Replacements in a nanobody designed against a Roadblock/LAMTOR2 domain protein

The target is a Roadblock/LAMTOR2 domain-containing protein from Zetaproteobacteria.

Target sequence: MQQNTSIKLDIRLRSILEETCQQYGLRSLLLADHDGLPVCHAGEISHAGMAAIAPELIRVGNHAARLGEYDSITCIALILEDSHLMVLRDVEINGTPYVLALDTTSVPPRIKQVLNTLRDRIAEAMNAYS

Starting nanobody, numbered sequentially along the chain: EVQLVESGGGLVEAGGSLRLSCVASGLTSSIEMMAWFRQVPGQEREFVSHILVDVPFTYYADSVKGRFTISRDNAKNAMYLQMNELKPDDTAVYYCAALTYGRPEGGGYGFYWFWGQGTQVTVSS

Backbone model:
Amino acid sequence: MQQNTSIKLDIRLRSILEETCQQYGLRSLLLADHDGLPVCHAGEISHAGMAAIAPELIRVGNHAARLGEYDSITCIALILEDSHLMVLRDVEINGTPYVLALDTTSVPPRIKQVLNTLRDRIAEAMNAYS
Amino acid sequence: EVQLVESGGGLVEAGGSLRLSCVASGLTSSIEMMAWFRQVPGQEREFVSHILVDVPFTYYADSVKGRFTISRDNAKNAMYLQMNELKPDDTAVYYCAALTYGRPEGGGYGFYWFWGQGTQVTVSS
């Protein structure tokens, strides 16, 4: 662990990710930092490789949106073999960028609301226990 | 459990080069990523670079991009950091780190970090 996170924060973050997976039927969920290093996860499938590349993918996605005269992206979705869907989104908490990565078989209804709610719960936990 | 031993640090003049090595032992099959960090006394540890074990992917902090190259020898369970065009600001203790993914005895699936003891790099102006 690059920086010590309190035991209480680690427990709360894991709980938030696990609850979100259960609520929306996700196979796994990962929070990573801005260097692509995993912070917390739920589920049995490792996403270290996806966390590692996520900052590049999000940067390119936002660039592409700007070239298309849009403001920014909501997320990047990868439709993968064997009916997997990987969704990546940057989030910012107290000026620090993080990445959320989720693995699922179908896009949850109202994906933007799901991601925003998850970001807000993570932010609340970090503010309460940091 | 994974043990990491760094080597290759030393004193070098600005503009010079050094190559750091890190050898992993123990339960090395669980390693998914290896990384270099550095730390100046009184400051937080700073990310330098990481490399994935199973696919050819590397990533670098902006401050070292184009000057440092990370590589790995899977047969030797070794990771290297080639540091070129060294600057006084590169002076630090360099740490090897390994990220494992697994289910330790009595625990849930998770990411676990292991750290070496560090090797000193000093760049004189």
């Amino acid at each position: 662990m690059q920086q010590n996170t309190s035991i209480k924060l680690d427990i709360r973050l894991r709980s938030i990710l696990e609850e979100t997976c259960q609520q929306y039927g996700l196979r796994s969920l990962l929070l990573a930092d801005h260097d692509g290093l995993p912070v917390c996860h739920a589920g049995e499938i490792s996403h270290a490789g996806m966390a590692a590349i996520a900052p590049e993918l999000i940067r390119v996605g936002n660039h592409a949106a700007r070239l298309g005269e849009y403001d920014s992206i909501t997320c990047i979705a990868l439709i993968l073999e064997d009916s997997h869907l990987m969704v990546l989104r940057d989030v910012e908490i107290n000026g620090t960028p993080y990445v959320l990565a989720l693995d699922t078989t179908s896009v949850p209804p109202r994906i933007k609301q799901v991601l925003n709610t998850l970001r807000d719960r993570i932010a609340e936990a970090m503010n309460a226990y940091s | 459990e994974v043990q990491l031993v760094e080597s290759g640090g030393g004193l070098v003049e600005a503009g010079g080069s050094l190559r750091l090595s890190c050898v992993a032992s123990g339960l090395t099959s669980s390693i998914e990523m290896m990384a270099w960090f550095r730390q100046v006394p009184g400051q937080e540890r700073e990310f330098v670079s990481h490399i994935l074990v199973d696919v050819p992917f590397t990533y670098y902090a902006d401050s070292v991009k184009g000057r440092f190259t990370i590589s790995r020898d899977n047969a030797k369970n070794a990771m290297y950091l080639q540091m070129n065009e060294l600057k006084p600001d590169d002076t630090a203790v360099y740490y090897c780190a390994a990220l494992t993914y697994g289910r330790p005895e009595g625990g849930g699936y998770g990411f676990y970090w292991f750290w070496g003891q560090g090797t000193q790099v000093t760049v004189s102006s």

All structures and effects on binding described here are computed, and none has been tested by experiment.

1. His50Met + Tyr101Leu + Trp113Phe is predicted to bind far worse than the starting design. The variant has no reliable placement on the target, so only the original contacts can be read. In the binder's CDR2, His50 hydrogen-bonds to the backbone of target Asp35 and rests against Leu37 and Ala52. In CDR3, Tyr101 lies against target His41, Glu44 and Ser46 and bonds to the backbone of Gly43 and Glu44, while Trp113 covers Leu37. Each new side chain gives up a hydrogen-bond donor, a plausible cost, though no single replacement can be blamed. The starting design remains the current lead.

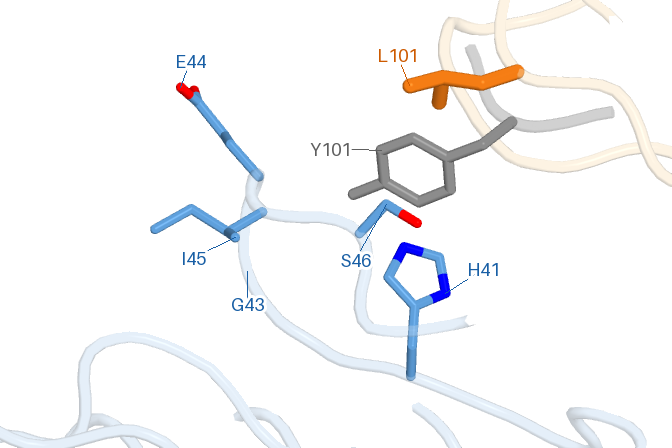
Tyr101Leu, laid onto the earlier pose near target His41, Gly43, Glu44 and Ser46, with the old side chain gray, the new one orange and target residues blue. In every panel, a dashed line is a polar contact in that particular model; only those that persist from model to model count as bonds in the text.

2. Phe111Ser, in CDR3, has a negative predicted effect. The phenylalanine ring sits against target Leu30, Pro38, His41 and Ala48, a largely nonpolar patch, whereas serine only grazes Arg14 and His41. A small polar side chain probably leaves that patch poorly covered. Phe111 stays.

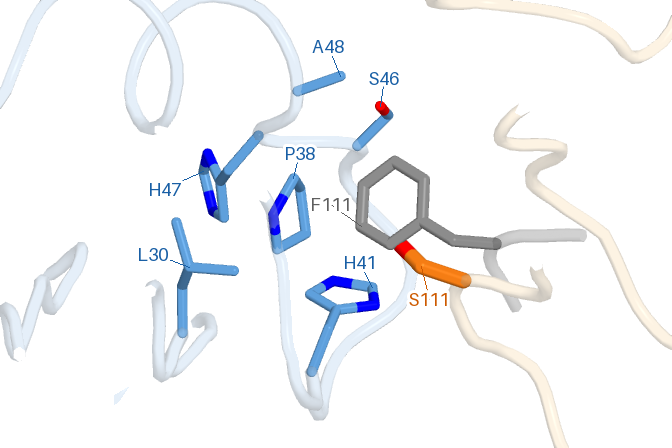
Phe111Ser beside target Leu30, Pro38, His41 and Ala48.

3. With Phe57Tyr + Gly108Pro + Tyr109Arg, the nanobody is predicted to bind better. In CDR2, Tyr57 keeps the phenylalanine's contacts with Ala52 and Ile53 on a target helix, reaches Glu56, and adds hydrogen bonds to Glu56 and the Ala52 backbone. In CDR3, Arg109 forms a salt bridge with target Glu44, which the tyrosine only brushed. Pro108 lightly touches target Arg14, where glycine made no lasting contact, and may also stiffen the loop. The binder's unchanged Tyr59 gains a hydrogen bond to target Arg59. Any of these could contribute, and all three replacements enter the current lead.

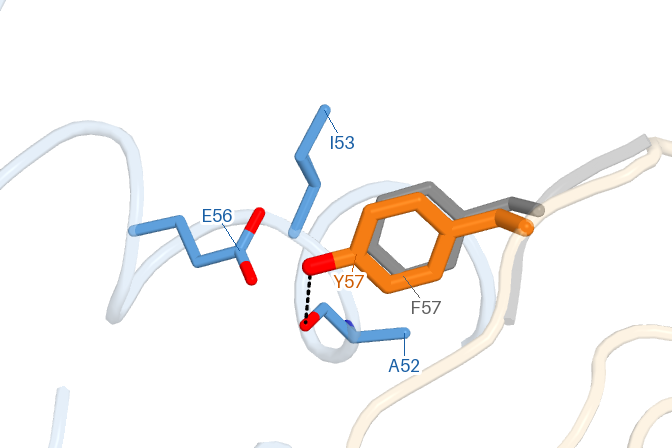
Phe57Tyr beside target Ala52, Ile53 and Glu56.

4. For Tyr57Leu + Tyr59Pro + Gly110Glu, the predicted effect is strongly negative, and the model cannot settle on a complex. In the current lead, Tyr57 lies on the target's Ala52 and Ile53 and makes its polar contacts there, while Tyr59 touches target Asp35 and Glu56 and bonds to Arg59. Neither leucine nor proline offers an aromatic ring or a hydroxyl, and proline could distort the CDR2 backbone. Gly110 in CDR3 has no persistent contact, though its flexibility may matter. The separate effects are unknown, and none of the three is kept.

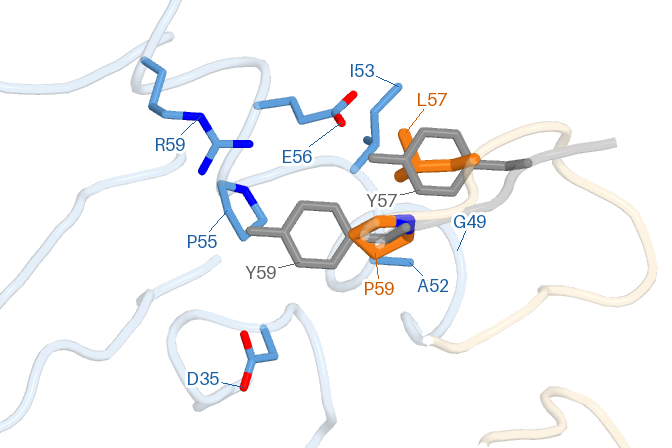
Tyr57Leu + Tyr59Pro, laid onto the earlier pose near target Asp35, Ala52, Ile53, Glu56 and Arg59.

5. Gly107Arg leaves predicted binding about the same. Neither residue makes a lasting contact from this CDR3 position, so the added charge apparently finds no partner. The binder's Tyr101 loses its hydrogen bond to the backbone of target Glu44 without an evident penalty. The current lead keeps glycine.

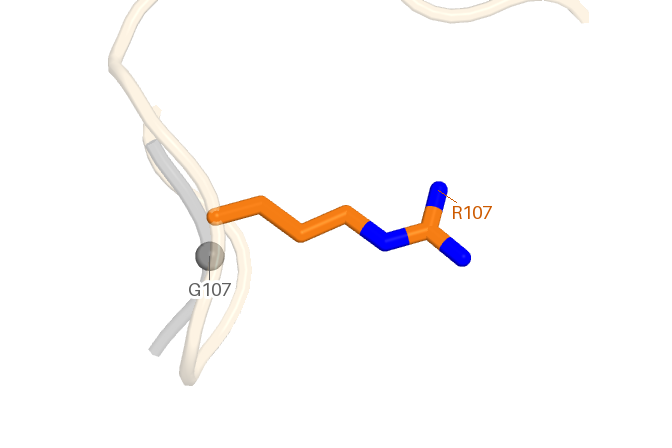
Gly107Arg, with no target residue near enough to be drawn.

6. Met33Tyr, in CDR1, is predicted to bind much worse. Methionine rests on Leu37 in a target loop, and the tyrosine variant yields no dependable binding arrangement. A likely explanation is that a broad, rigid ring cannot fit a space that the slender, flexible methionine can follow. Met33 is retained.

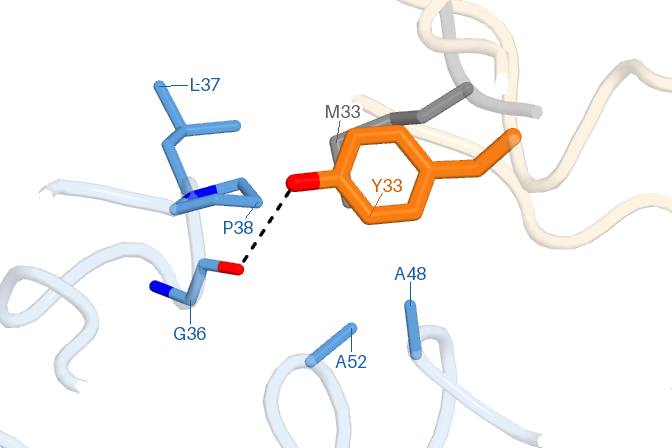
Met33Tyr beside target Leu37, Pro38, Ala48 and Ala52.

7. The predicted effect of Glu32Arg is negative and large. In CDR1, Glu32 hydrogen-bonds to target Ser46 and lies against Ala48. Arginine loses the bond and only skims Ala48, suggesting that this spot suits a carboxylate acceptor better than a longer, positive side chain. The bond from the binder's Tyr101 to the target's Glu44 backbone also disappears, but that happened without apparent cost in trial 5, which points to position 32 itself. The current lead is unchanged.

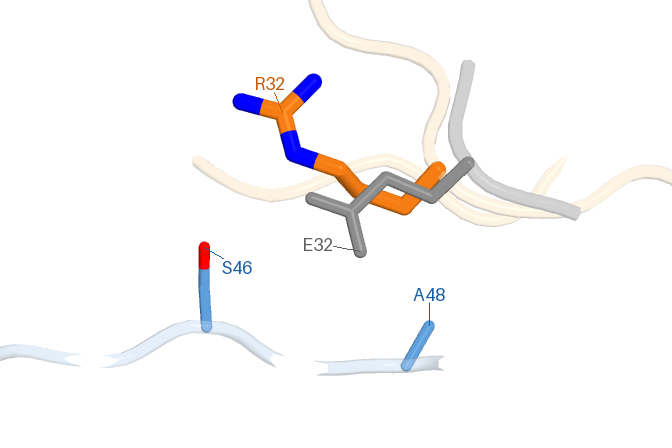
Glu32Arg beside target Ser46 and Ala48.

8. Tyr57Ile + Tyr101Asn + Gly110Leu is predicted to bind far worse, with no trustworthy placement on the target. Isoleucine cannot reproduce the hydrogen bonds of Tyr57 to target Ala52 and Glu56. Asparagine is polar but much shorter than Tyr101, which in the current lead lies against target His41 and Ser46 and bonds to His41 and the Glu44 backbone. Leucine adds bulk where Gly110 has no regular contact. Losing both aromatic rings is a reasonable explanation, but a change in CDR3 shape is also possible. The set is discarded.

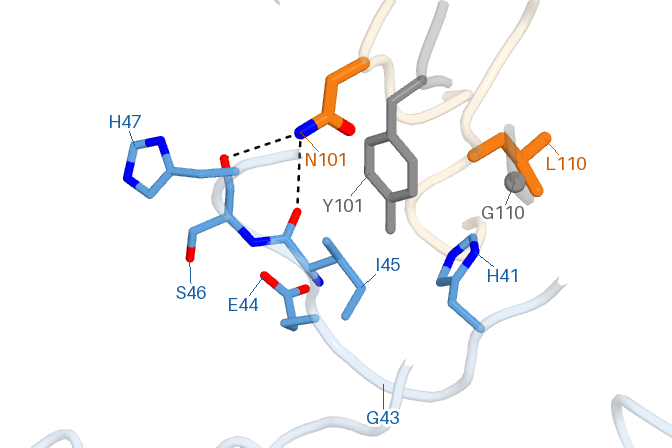
Tyr101Asn + Gly110Leu near target His41, Glu44 and Ser46.

9. His50Phe + Leu52Ile + Tyr57His, all in CDR2, has a strongly negative predicted effect. The resulting complex is too uncertain for new contacts to be assigned. Phenylalanine cannot make the bond from His50 to the backbone of target Asp35. The binder's Leu52 fits against Gly49 and Ala52 on the target helix, where isoleucine's earlier branching might sit less well. Histidine at 57 has less reach than tyrosine toward target Glu56. Together these modest chemical changes appear to spoil a close fit, although their shares cannot be separated. None is carried forward.

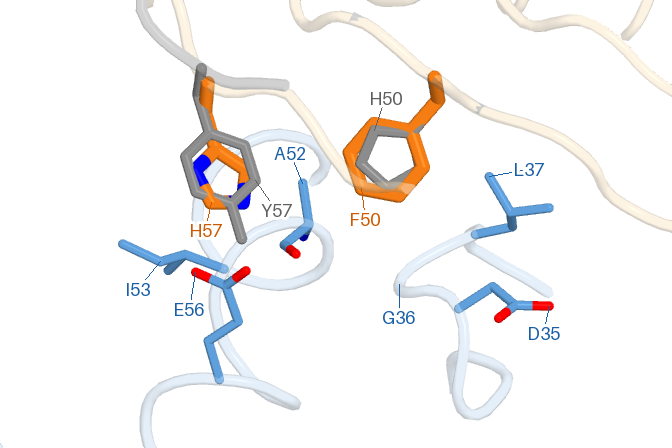
His50Phe + Tyr57His, laid onto the earlier pose near target Asp35, Leu37, Ala52, Ile53 and Glu56.

10. With Tyr59Leu, the design is predicted to bind much worse. No convincing complex emerges for the variant. This CDR2 tyrosine lies against target Asp35 and Glu56 and hydrogen-bonds to target Arg59, a charged setting in which leucine offers neither a flat ring nor a polar tip. The result isolates position 59 and suggests that losing this tyrosine could have been enough to account for trial 4. Tyr59 stays.

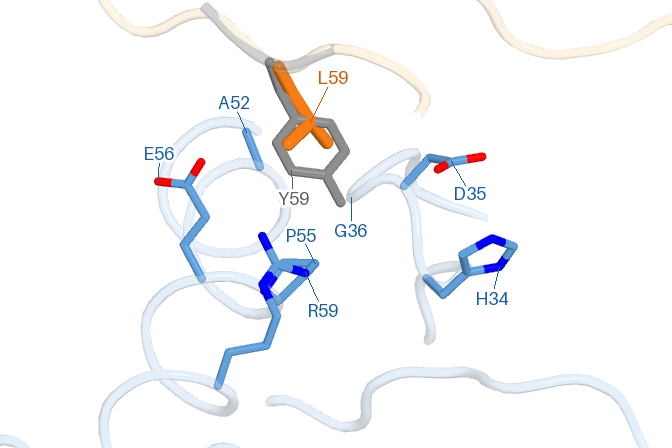
Tyr59Leu, laid onto the earlier pose near target Asp35, Glu56 and Arg59.

11. Met33Asp produces a large negative predicted effect. Aspartate makes only glancing contact with target Leu37, against which methionine sits closely. Elsewhere, the binder's Tyr57 loses its bond to target Glu56, and Tyr101 its bond to the Glu44 backbone. A short, charged side chain probably both underfills this nonpolar site and is costly to bury. Alongside the tyrosine result, this suggests a need for the proper shape as well as nonpolar character. The current lead keeps Met33.

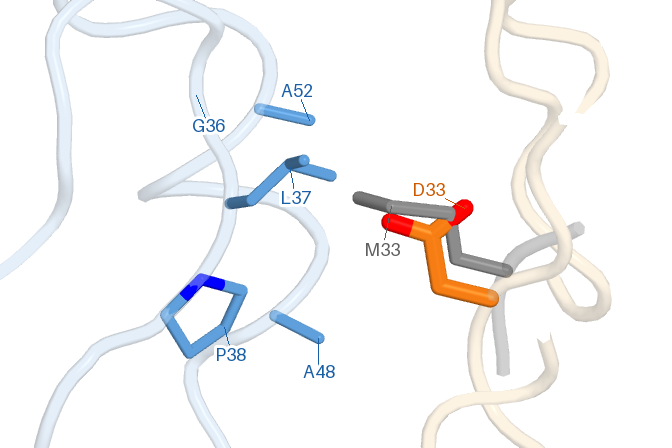
Met33Asp beside target Leu37, Pro38, Ala48 and Ala52.

12. Asp54Lys, in CDR2, is predicted to bind better. Neither side chain holds a contact with the target, and the only gain is elsewhere, between the binder's Arg45 and target Met1. The charge reversal might act at a distance or alter the loop's shape, but the contacts do not explain the result. Lys54 joins the current lead.

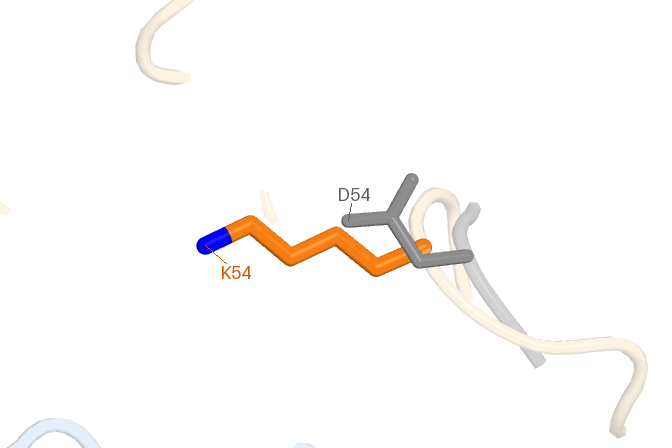
Asp54Lys, with no target residue within drawing range.

13. For Leu99Tyr, the predicted effect is positive. At the base of CDR3, tyrosine preserves leucine's contact with target Pro38 and adds a hydrogen bond to His41 on a target strand. Other binder residues rearrange: Met33 gains contact with target Pro38, Pro104 with Ile7 and Pro108 with Ile11. Meanwhile, Arg45 leaves target Met1, and Tyr101 no longer rests on His41 or Ser46. A ring with a polar tip seems well matched to neighboring proline and histidine, and the CDR3 prolines' new contacts with a target helix may help too. Tyr99 is carried forward.

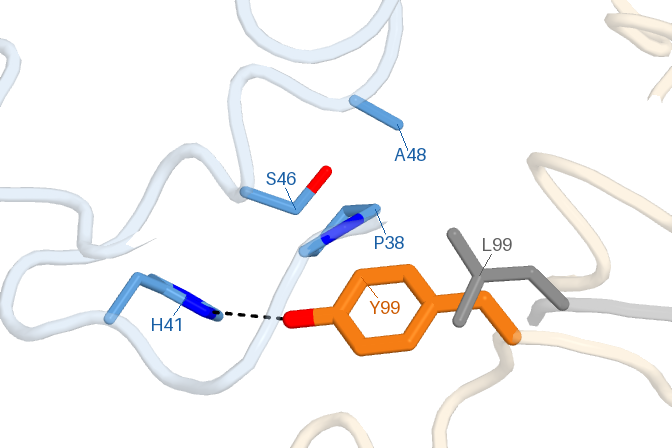
Leu99Tyr beside target Pro38, His41, Ser46 and Ala48.

14. Predicted binding is essentially unchanged by Tyr112Phe. Both CDR3 rings lie against Asp10 and Arg14 on a target helix. The hydroxyl therefore seems dispensable here, despite the charged neighbors. With no gain from the replacement, the current lead retains Tyr112.

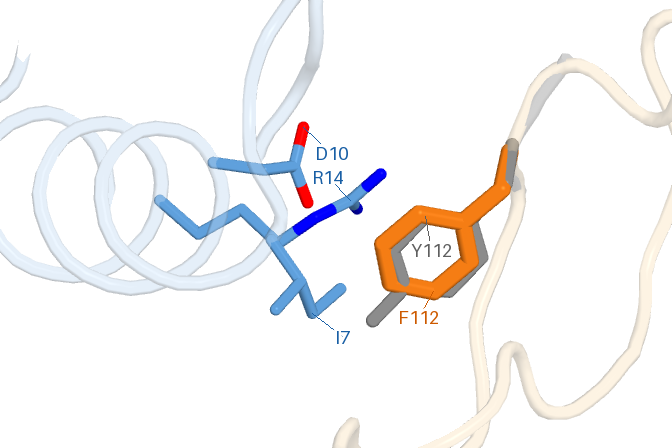
Tyr112Phe beside target Ile7, Asp10 and Arg14.

15. Met33Leu is predicted to bind far worse. In the current lead, methionine touches target Pro38, Ala48 and Ala52, but leucine keeps only Pro38, and the nanobody shifts on the target. Tyr99 loses its bond to target His41, and Pro104 and Pro108 leave Ile7 and Ile11. New contacts from the binder's Glu32 to target Ser46 and from Phe111 to Glu44 do not compensate. Since leucine is also nonpolar, methionine's unbranched reach and flexibility are probably what it, tyrosine and aspartate all fail to supply. Met33 stays.

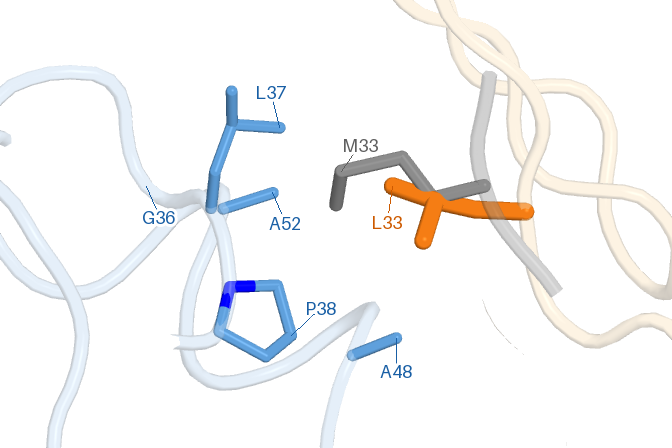
Met33Leu beside target Leu37, Pro38, Ala48 and Ala52.

The best design overall is the one from trial 13, carrying Asp54Lys + Phe57Tyr + Leu99Tyr + Gly108Pro + Tyr109Arg. It is predicted to bind far better than the starting nanobody, and its interface is modeled with confidence.

Final sequence: EVQLVESGGGLVEAGGSLRLSCVASGLTSSIEMMAWFRQVPGQEREFVSHILVKVPYTYYADSVKGRFTISRDNAKNAMYLQMNELKPDDTAVYYCAAYTYGRPEGGPRGFYWFWGQGTQVTVSS

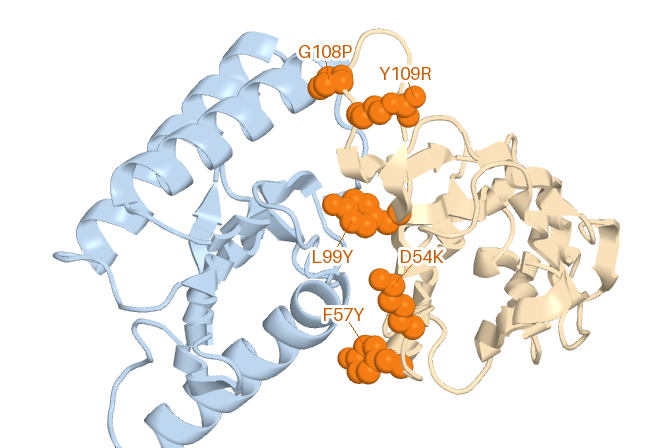
The whole final complex, with the target pale blue, the binder pale orange and side chains that differ from the start as orange spheres.

The predictions favor a binder that closely covers the target's Asp35 to Pro38 loop and the helix from Ala48 to Ile53. Flexible Met33 fits among target Pro38, Ala48 and Ala52, while Phe37, Phe47, His50 and Trp113 surround target Leu37. Leu52 and Tyr57 lie along the helix, and Tyr59 meets target Asp35. In CDR3, Phe111 contacts target His41 and Ser46, the prolines at 104 and 108 meet Ile7 and Ile11, and either tyrosine or phenylalanine serves at 112.

The favored polar contacts are an acceptor at binder position 32 for target Ser46, histidine at 50 for the Asp35 backbone, and tyrosine at 99 for His41. Lysine at 54 is favored for unclear reasons. The Arg109 salt bridge and the hydrogen bonds of Tyr57 and Tyr59 do not persist in the final model, so they are less certain requirements.

Single replacements argue against bulky, charged or branched substitutes for Met33, arginine at 32, leucine at 59 and a small polar residue at 111. Replacing His50, Leu52, Tyr57, Tyr101, Gly110 or Trp113 is disfavored only in combinations, so the evidence for each is weaker.